Engineer: The target is a DUF5666 domain-containing protein from a Deltaproteobacteria bacterium.
Target sequence: MNLKRTIGTALLALTLVPAYVAAAEDMELKATVVSKGEKEIKVKTKDDEKTILVGSKTKGLENAKEGSKVTIKYTEKEGQLRATEINPR
Starting antibody Fv, numbered sequentially along each chain: VH: EVQLQQSGPELVKPGASVKMSCKASGYTFTSSSMHWVKQKPGQGLEWIGYILPVIDYTKYNEKFKGKATLTSDKSSSTAYMELSSLTSEDSAVYYCARIGWDFYWGQGTLVTVSA VL: DIVMTQSPATLSVTPGDRVSLSCRASQSVYLSVHWYRQKSHESPRLLIKYASTLDSGIPSRFSGSGSGSDFTLSINSVEPEDVGVYYCQNSPTFKYTFGSGTKLEIK

A model of the two together, with the target as the first chain:
């Protein structure tokens, strides 16, 4: 719906609000890998089971073998967990 | 090459139990999960559960809890499934399968439950 | 639990036809589906993984697409050996779920 008039013609009409991309802070969990697929792992934590996406950006993906105990750094976006780093423990 | 060789057909009576096997070769059995799938004659595929032998981890479809028991023998690279309290609804082909990283299926074990 | 509904239940075609098989999940999944074909009296065979990646040795007439809750397997020119039942399969969180199946047959 259009406004009936334009406000602030000469001045702040040139003001652009820059889009800031805030870096997501990685979260961390300890788990055992209980299933591994090409693009995901299923892990058992102390309290529950989680599915975590993995890919070419996942550092240390070779450490995620079925049965392995790992520490996983991950981010969450739109309810999806994505591993950024997988380390043996 | 991956091979999954299943035990032969079983003809069993209602109320009995049956234990079938799936012998694996061509990969590291202990650190790889093994799935089991049911298929009744002329019907679709139904996931039963899986076992990860190295840590004896099992995950079951709720429908099969109390019906199916998954075990393994690491020294012989063999997965087992036992079905208990058999009824005619248990007559089916049962597959062992690798699902996830790779995708290999055994040839199936036919179980026929007949009075 | 996620339900995987396939349509049509049966598809009767002539060799050379282009066909599409549908797989719909009861809710959006952030993991893709895998597609299998099961020929009569055989074990299922993987055709397509993660919606669109052909498995090794699968003919290029097969393709897959889709995301979220709607997935399609296409065969651009059906051959007689393509007869069988096609299943989609998904494992987004905790369970492994097969679709209801589509039977492909030759008229």

Analyst: All structures and binding effects here are a model's predictions, presumably reasonable but not measured.

Engineer: What does light-chain Leu31Phe do?

Analyst: It is predicted to be advantageous. In CDR-L1, leucine made no lasting contact, whereas phenylalanine rests against target Lys39 and Leu53. The larger ring probably reaches nonpolar surface that leucine missed. This becomes the working design.

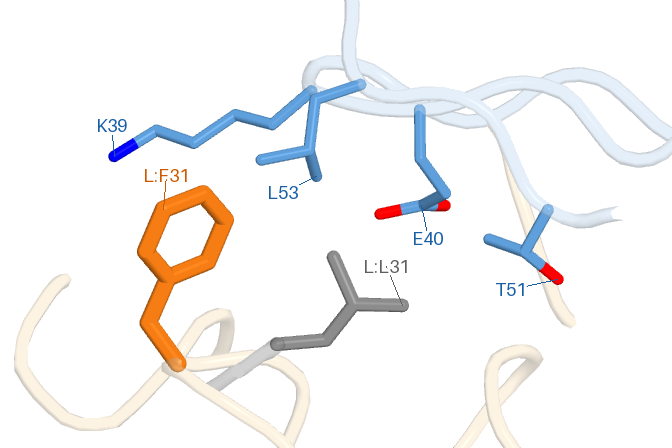
Light-chain Leu31Phe near target Lys39, Glu40, Thr51 and Leu53, with the old side chain gray, the new one orange and target residues blue. Dashes in these pictures mark polar contacts in a single prediction; the text follows the consensus of the predictions, so the two can differ.

Engineer: And its neighbor, with light-chain Tyr30Asn?

Analyst: Computed binding drops sharply. Tyrosine lay against target Gln80, while asparagine only grazes Gln80 and Leu53. A short polar side chain seems unable to cover this patch, so tyrosine stays.

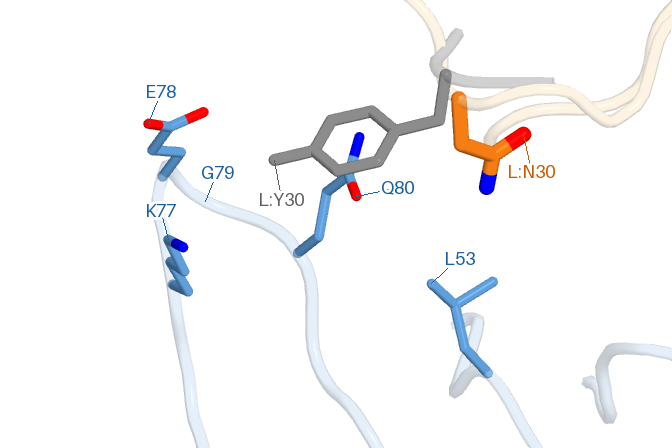
Light-chain Tyr30Asn near target Leu53 and Gln80.

Engineer: What about heavy-chain Leu52Val/light-chain Tyr30Phe?

Analyst: The variant is predicted to bind much worse. Phenylalanine preserves the contact with target Gln80, but in CDR-H2 the shorter valine holds target Val34 and loses Glu66. That lost reach may matter, though this variant cannot separate the edits. Neither is kept.

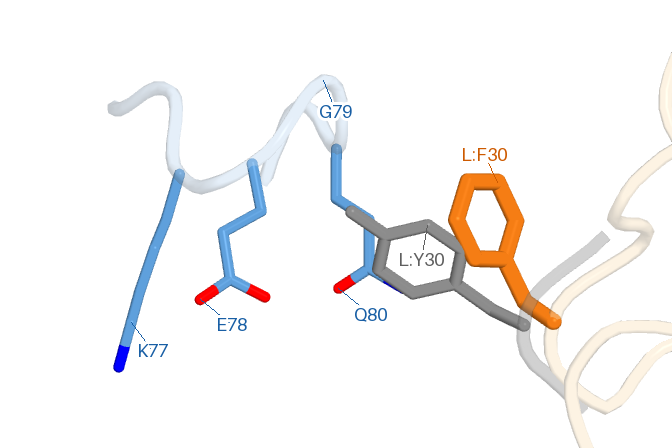
Light-chain Tyr30Phe near target Glu78, Gly79 and Gln80.

Engineer: How does heavy-chain Ser32Ala/light-chain Tyr96Arg fare?

Analyst: The pair is predicted to be damaging and is dropped. Position 32 in CDR-H1 only brushes target Glu66 either way. In CDR-L3, tyrosine leaned on target Lys42, whereas arginine finds no stable partner, and hydrogen bonds to target Glu40 rearrange. A positive charge beside lysine may be unfavorable, but the alanine could also contribute.

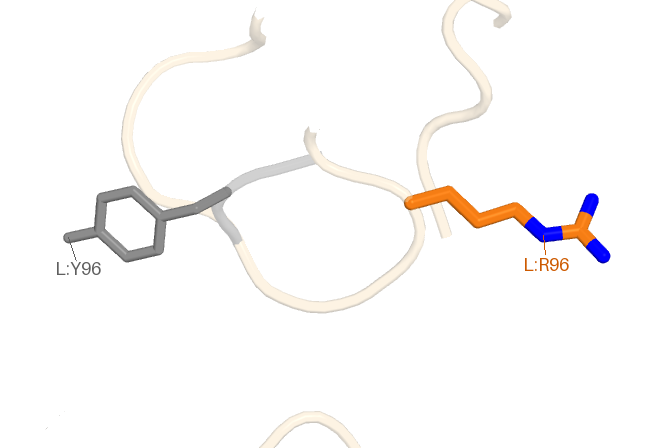
Light-chain Tyr96Arg, with the old binder laid onto the new pose and no target residue close enough to draw.

Engineer: What happens with heavy-chain Ser31Gly?

Analyst: Computed binding falls steeply, so serine remains. Both residues merely skim target Glu66, although heavy-chain Ile55 loses its contact with target Gly67. The contacts hardly explain so large an effect; glycine may loosen CDR-H1.

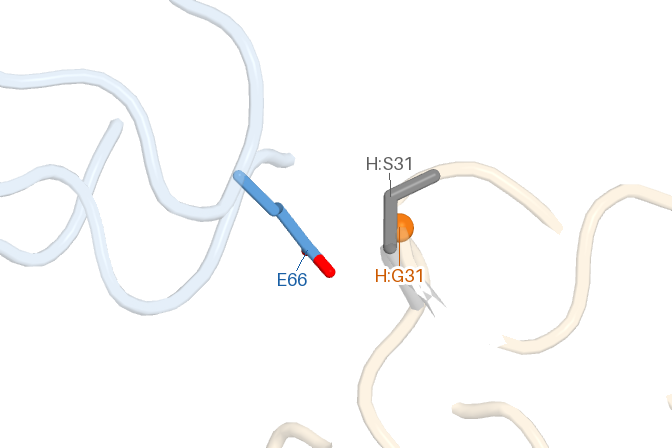
Heavy-chain Ser31Gly near target Glu66.

Engineer: And heavy-chain Ile99Leu, in CDR-H3?

Analyst: It is predicted to bind worse and is set aside. A faint contact with target Ser35 disappears, though light-chain Tyr96 gains a hydrogen bond there. Heavy-chain Ile55 also leaves target Gly67, and light-chain Phe31 leaves target Leu53. The cost may therefore be indirect and depend on the surrounding residues.

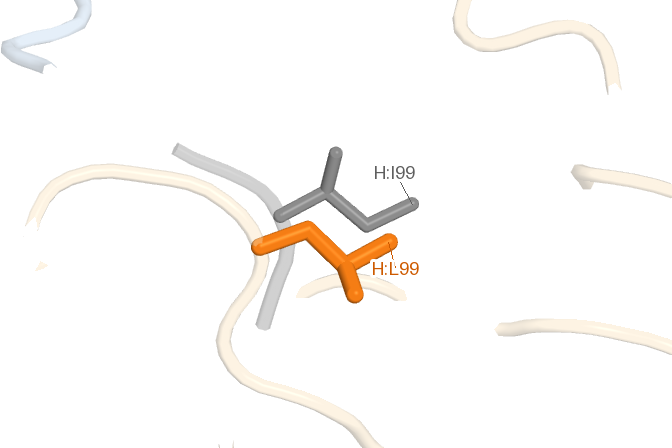
Heavy-chain Ile99Leu, with no target residue close enough to draw.

Engineer: What does heavy-chain Tyr57Trp change?

Analyst: It is predicted to be very damaging. Both rings at this CDR-H2 position cover target Val34, Lys44 and Glu49, but only tyrosine hydrogen-bonds to Glu49. Extra bulk apparently cannot replace a well-placed hydroxyl, and tyrosine stays.

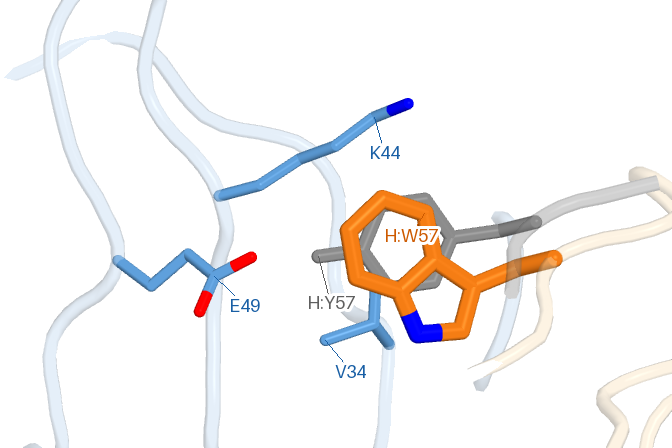
Heavy-chain Tyr57Trp near target Val34, Lys44 and Glu49.

Engineer: How about light-chain Pro92Lys, in CDR-L3?

Analyst: Computed binding goes up, and lysine joins the working design. The backbone hydrogen bond to target Thr51 survives, while one to Lys42 and proline's contact with Glu40 are lost. Those changes don't explain the gain, though a freer backbone or a positive charge near Glu40 might help.

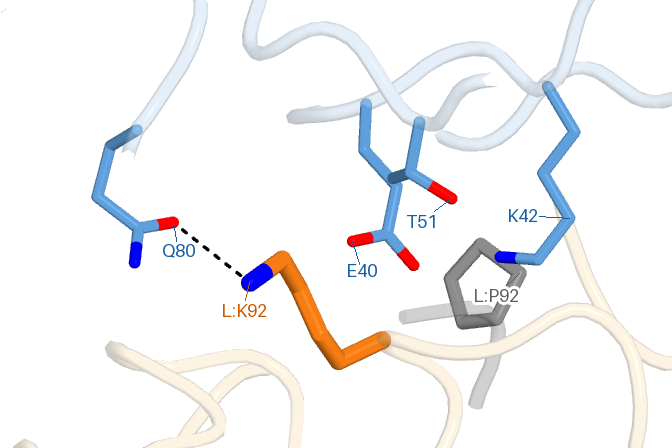
Light-chain Pro92Lys near target Glu40, Lys42, Thr51 and Gln80.

Engineer: And light-chain Tyr50Phe/Ser91Asn?

Analyst: This variant is predicted to bind far worse and is rejected. Tyr50 in CDR-L2 lay along the target's Glu38 to Glu40 stretch, hydrogen-bonding to the backbone of Glu38 and Lys39. Ser91 in CDR-L3 bonded to target Glu40 and Lys42. Both hydroxyls go, and the variant has no reliable placement, so neither edit can be singled out.

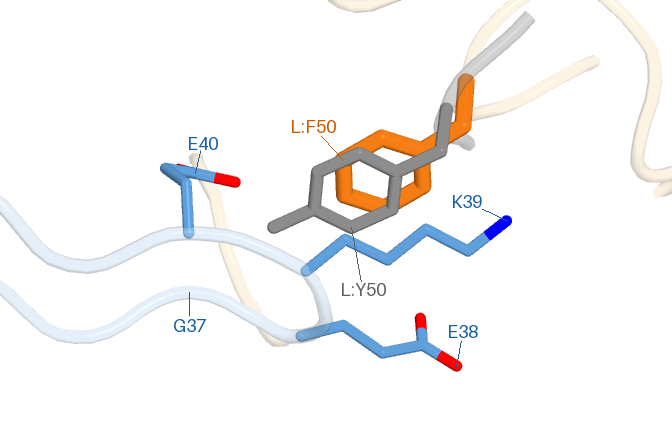
Light-chain Tyr50Phe near target Gly37, Glu38, Lys39 and Glu40.

Engineer: What about heavy-chain Ser31Asp/Ile99Leu?

Analyst: Together they are predicted to be tolerated, with no gain to carry forward. Aspartate skims target Glu66 as serine did, position 99 has no stable contact either way, and heavy-chain Ser33 loses its hydrogen bond to Glu66. Leucine's earlier penalty is not apparent, perhaps because of the aspartate or the changed working design.

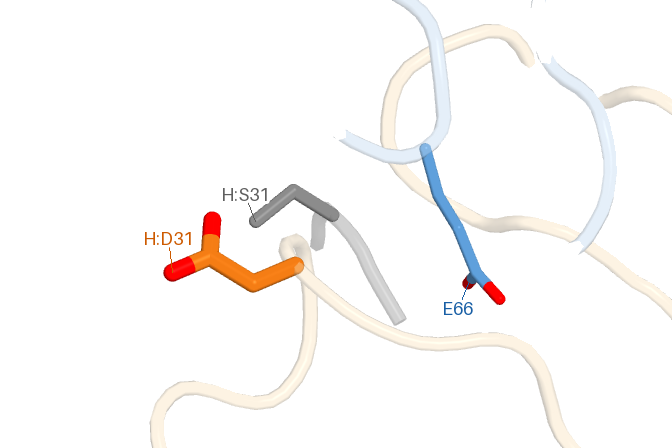
Heavy-chain Ser31Asp near target Glu66.

Engineer: What comes of heavy-chain Gly100Val/light-chain Ser91His?

Analyst: The pair is predicted to bind better, and both enter the working design. In CDR-H3, glycine lightly touched target Lys36 to Glu38, while valine brushes Ser35, Lys36, Gly37 and Glu40. Histidine keeps the backbone hydrogen bond to target Lys42 but loses serine's bond to Glu40, and heavy-chain Trp101 loses its backbone bond to target Lys36. The larger side chains may fill space better, but the contacts don't show why the pair helps or which edit is responsible.

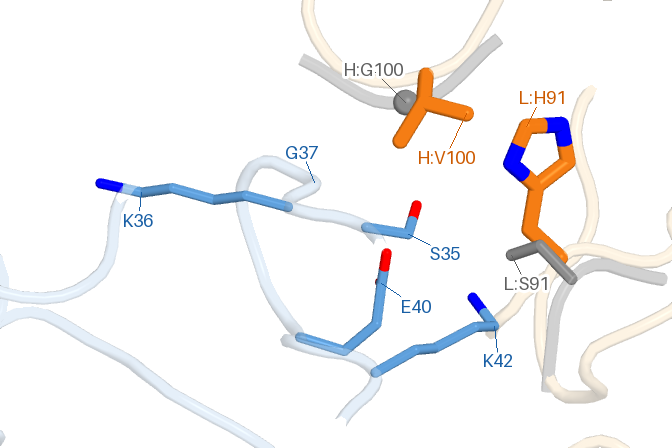
Heavy-chain Gly100Val/light-chain Ser91His near target Ser35, Lys36, Gly37, Glu40 and Lys42.

Engineer: And light-chain Tyr50Glu?

Analyst: Computed binding plunges, so tyrosine stays. It covered and hydrogen-bonded to target Glu38, Lys39 and Glu40; with glutamate, the antibody's placement becomes uncertain. Removing the ring and putting a negative charge near two target glutamates probably both hurt.

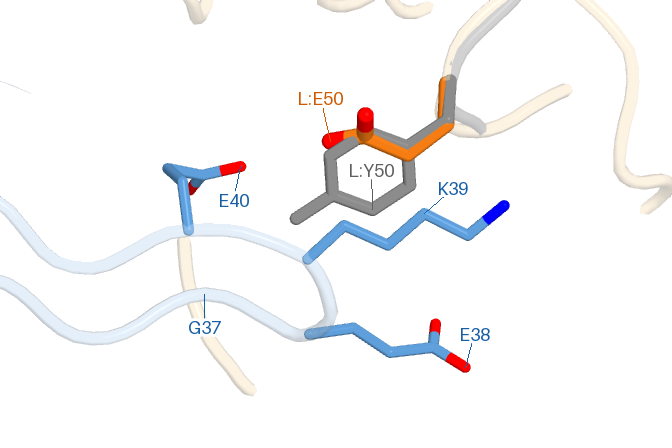
Light-chain Tyr50Glu near target Glu38, Lys39 and Glu40, with the variant laid onto the earlier design's pose.

Engineer: What does light-chain Phe94Tyr do?

Analyst: It is predicted to be damaging and is not kept. This CDR-L3 phenylalanine nestles among target Val34, Lys42, Glu49 and Lys50, but tyrosine retains only Glu49. Light-chain Lys92 also loses a hydrogen bond it has by now formed with target Gln80. The site seems too snug for an added hydroxyl.

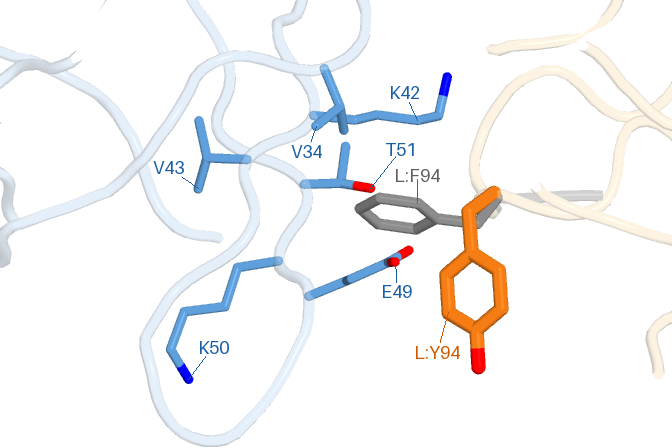
Light-chain Phe94Tyr near target Val34, Lys42, Glu49 and Lys50.

Engineer: How does heavy-chain Ile55Leu fare?

Analyst: Computed binding is essentially unchanged. In CDR-H2, leucine keeps the contact with target Gly67 and adds Thr32. Either nonpolar shape appears to suit this spot, and the working design retains isoleucine.

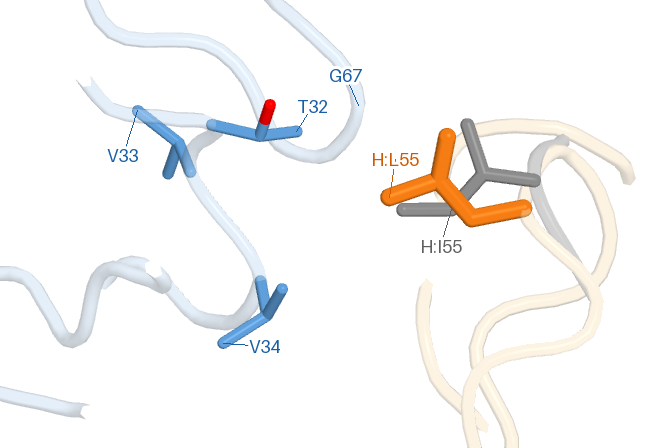
Heavy-chain Ile55Leu near target Thr32 and Gly67.

Engineer: And heavy-chain Ile55Leu/light-chain Tyr50Phe?

Analyst: That variant is predicted to bind much worse and is discarded. No dependable pose remains to show the contacts with target Gly67 or Glu38 to Glu40. Since Ile55Leu alone is neutral, Tyr50Phe is the likely cause, suggesting that the ring needs its hydrogen-bonding hydroxyl.

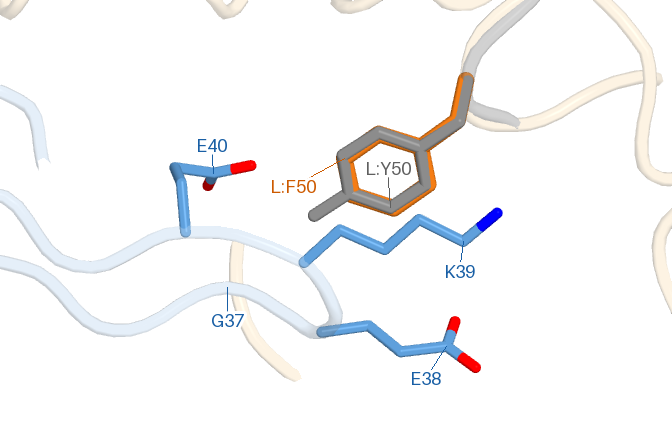
Light-chain Tyr50Phe near target Glu38, Lys39 and Glu40, with the variant laid onto the earlier design's pose.

Engineer: What about heavy-chain Val54Ala/light-chain Tyr30Met?

Analyst: The pair is predicted to be tolerated, without improving the working design. Alanine in CDR-H2 gives up marginal contacts with target Glu66 and Gly67. Methionine covers target Leu53 and Gln80 as tyrosine now does, though it lacks tyrosine's hydrogen bond to Arg82. A long nonpolar side chain may suffice there.

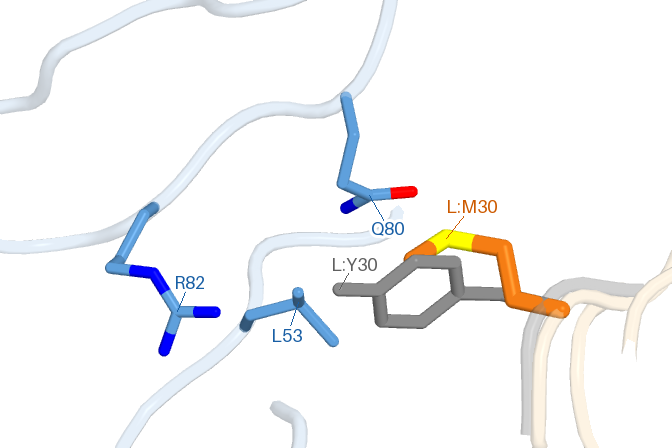
Light-chain Tyr30Met near target Leu53, Gln80 and Arg82.

Engineer: And light-chain Tyr30Phe by itself?

Analyst: Computed binding holds level, and tyrosine is retained. The ring still meets target Leu53 and Gln80, so the lost bond to Arg82 looks dispensable. This points toward heavy-chain Leu52Val as the trouble in the earlier pair, although the working design has since changed.

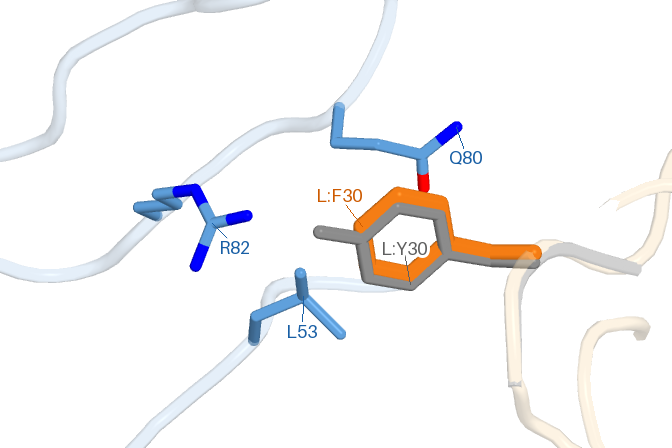
Light-chain Tyr30Phe near target Leu53, Gln80 and Arg82.

Engineer: What happens with heavy-chain Leu52Tyr/light-chain Tyr50Ile?

Analyst: It is predicted to be severely damaging, and neither edit is kept. The antibody sits differently: heavy-chain position 52 moves from target Val34 and Glu66 to Glu40 and Leu53, and light-chain position 50 abandons target Glu38 to Glu40 for Asp48 and Glu49. Losing tyrosine's anchoring could account for this, but the bulkier residue at 52 may share the blame.

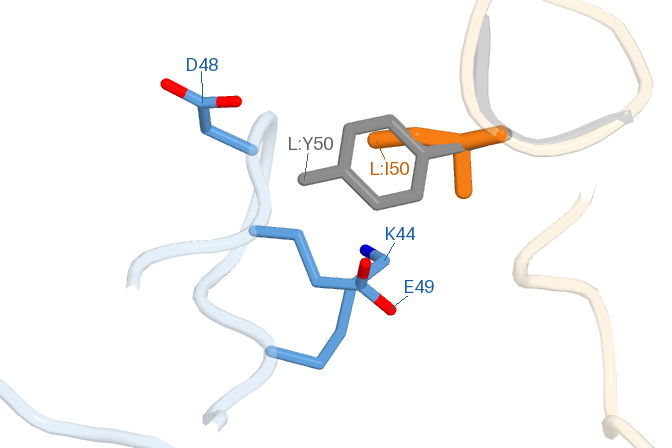
Light-chain Tyr50Ile near target Lys44, Asp48 and Glu49, with the old binder laid onto the new pose.

Engineer: Which design is best overall?

Analyst: The one with heavy-chain Gly100Val and light-chain Leu31Phe/Ser91His/Pro92Lys. It is predicted to bind far better than the start, with a confidently modelled interface.
Final sequence: VH: EVQLQQSGPELVKPGASVKMSCKASGYTFTSSSMHWVKQKPGQGLEWIGYILPVIDYTKYNEKFKGKATLTSDKSSSTAYMELSSLTSEDSAVYYCARIVWDFYWGQGTLVTVSA VL: DIVMTQSPATLSVTPGDRVSLSCRASQSVYFSVHWYRQKSHESPRLLIKYASTLDSGIPSRFSGSGSGSDFTLSINSVEPEDVGVYYCQNHKTFKYTFGSGTKLEIK

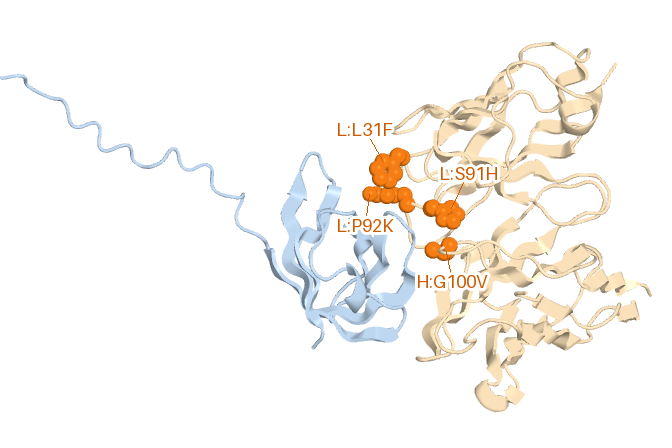
The whole final complex, with the target pale blue, the binder pale orange and side chains that differ from the start as orange spheres.

Engineer: So what does this target want from a binder?

Analyst: The predictions favor tyrosines with well-placed hydroxyls at light-chain 50, against target Glu38 to Glu40, and at heavy-chain 57, bonding to target Glu49. They favor phenylalanine at light-chain 31, over target Lys39 and Leu53, and at light-chain 94, beside target Val34 and Lys42. Light-chain 30 appears to need a sizeable, largely nonpolar side chain against target Leu53 and Gln80.

Lysine is preferred to proline at light-chain 92, and heavy-chain Val100 and light-chain His91 are favored as a pair. Heavy-chain Leu52 and light-chain Tyr96 look worth keeping, though neither is changed alone. Untested supporting contacts include heavy-chain Trp101 on target Lys36 to Glu38, and salt bridges from heavy-chain Lys59 to target Glu49 and light-chain Lys49 to target Glu38.

The predictions argue against replacing either key tyrosine, even with another aromatic residue, and against a hydroxyl at light-chain 94, asparagine at light-chain 30 or glycine at heavy-chain 31.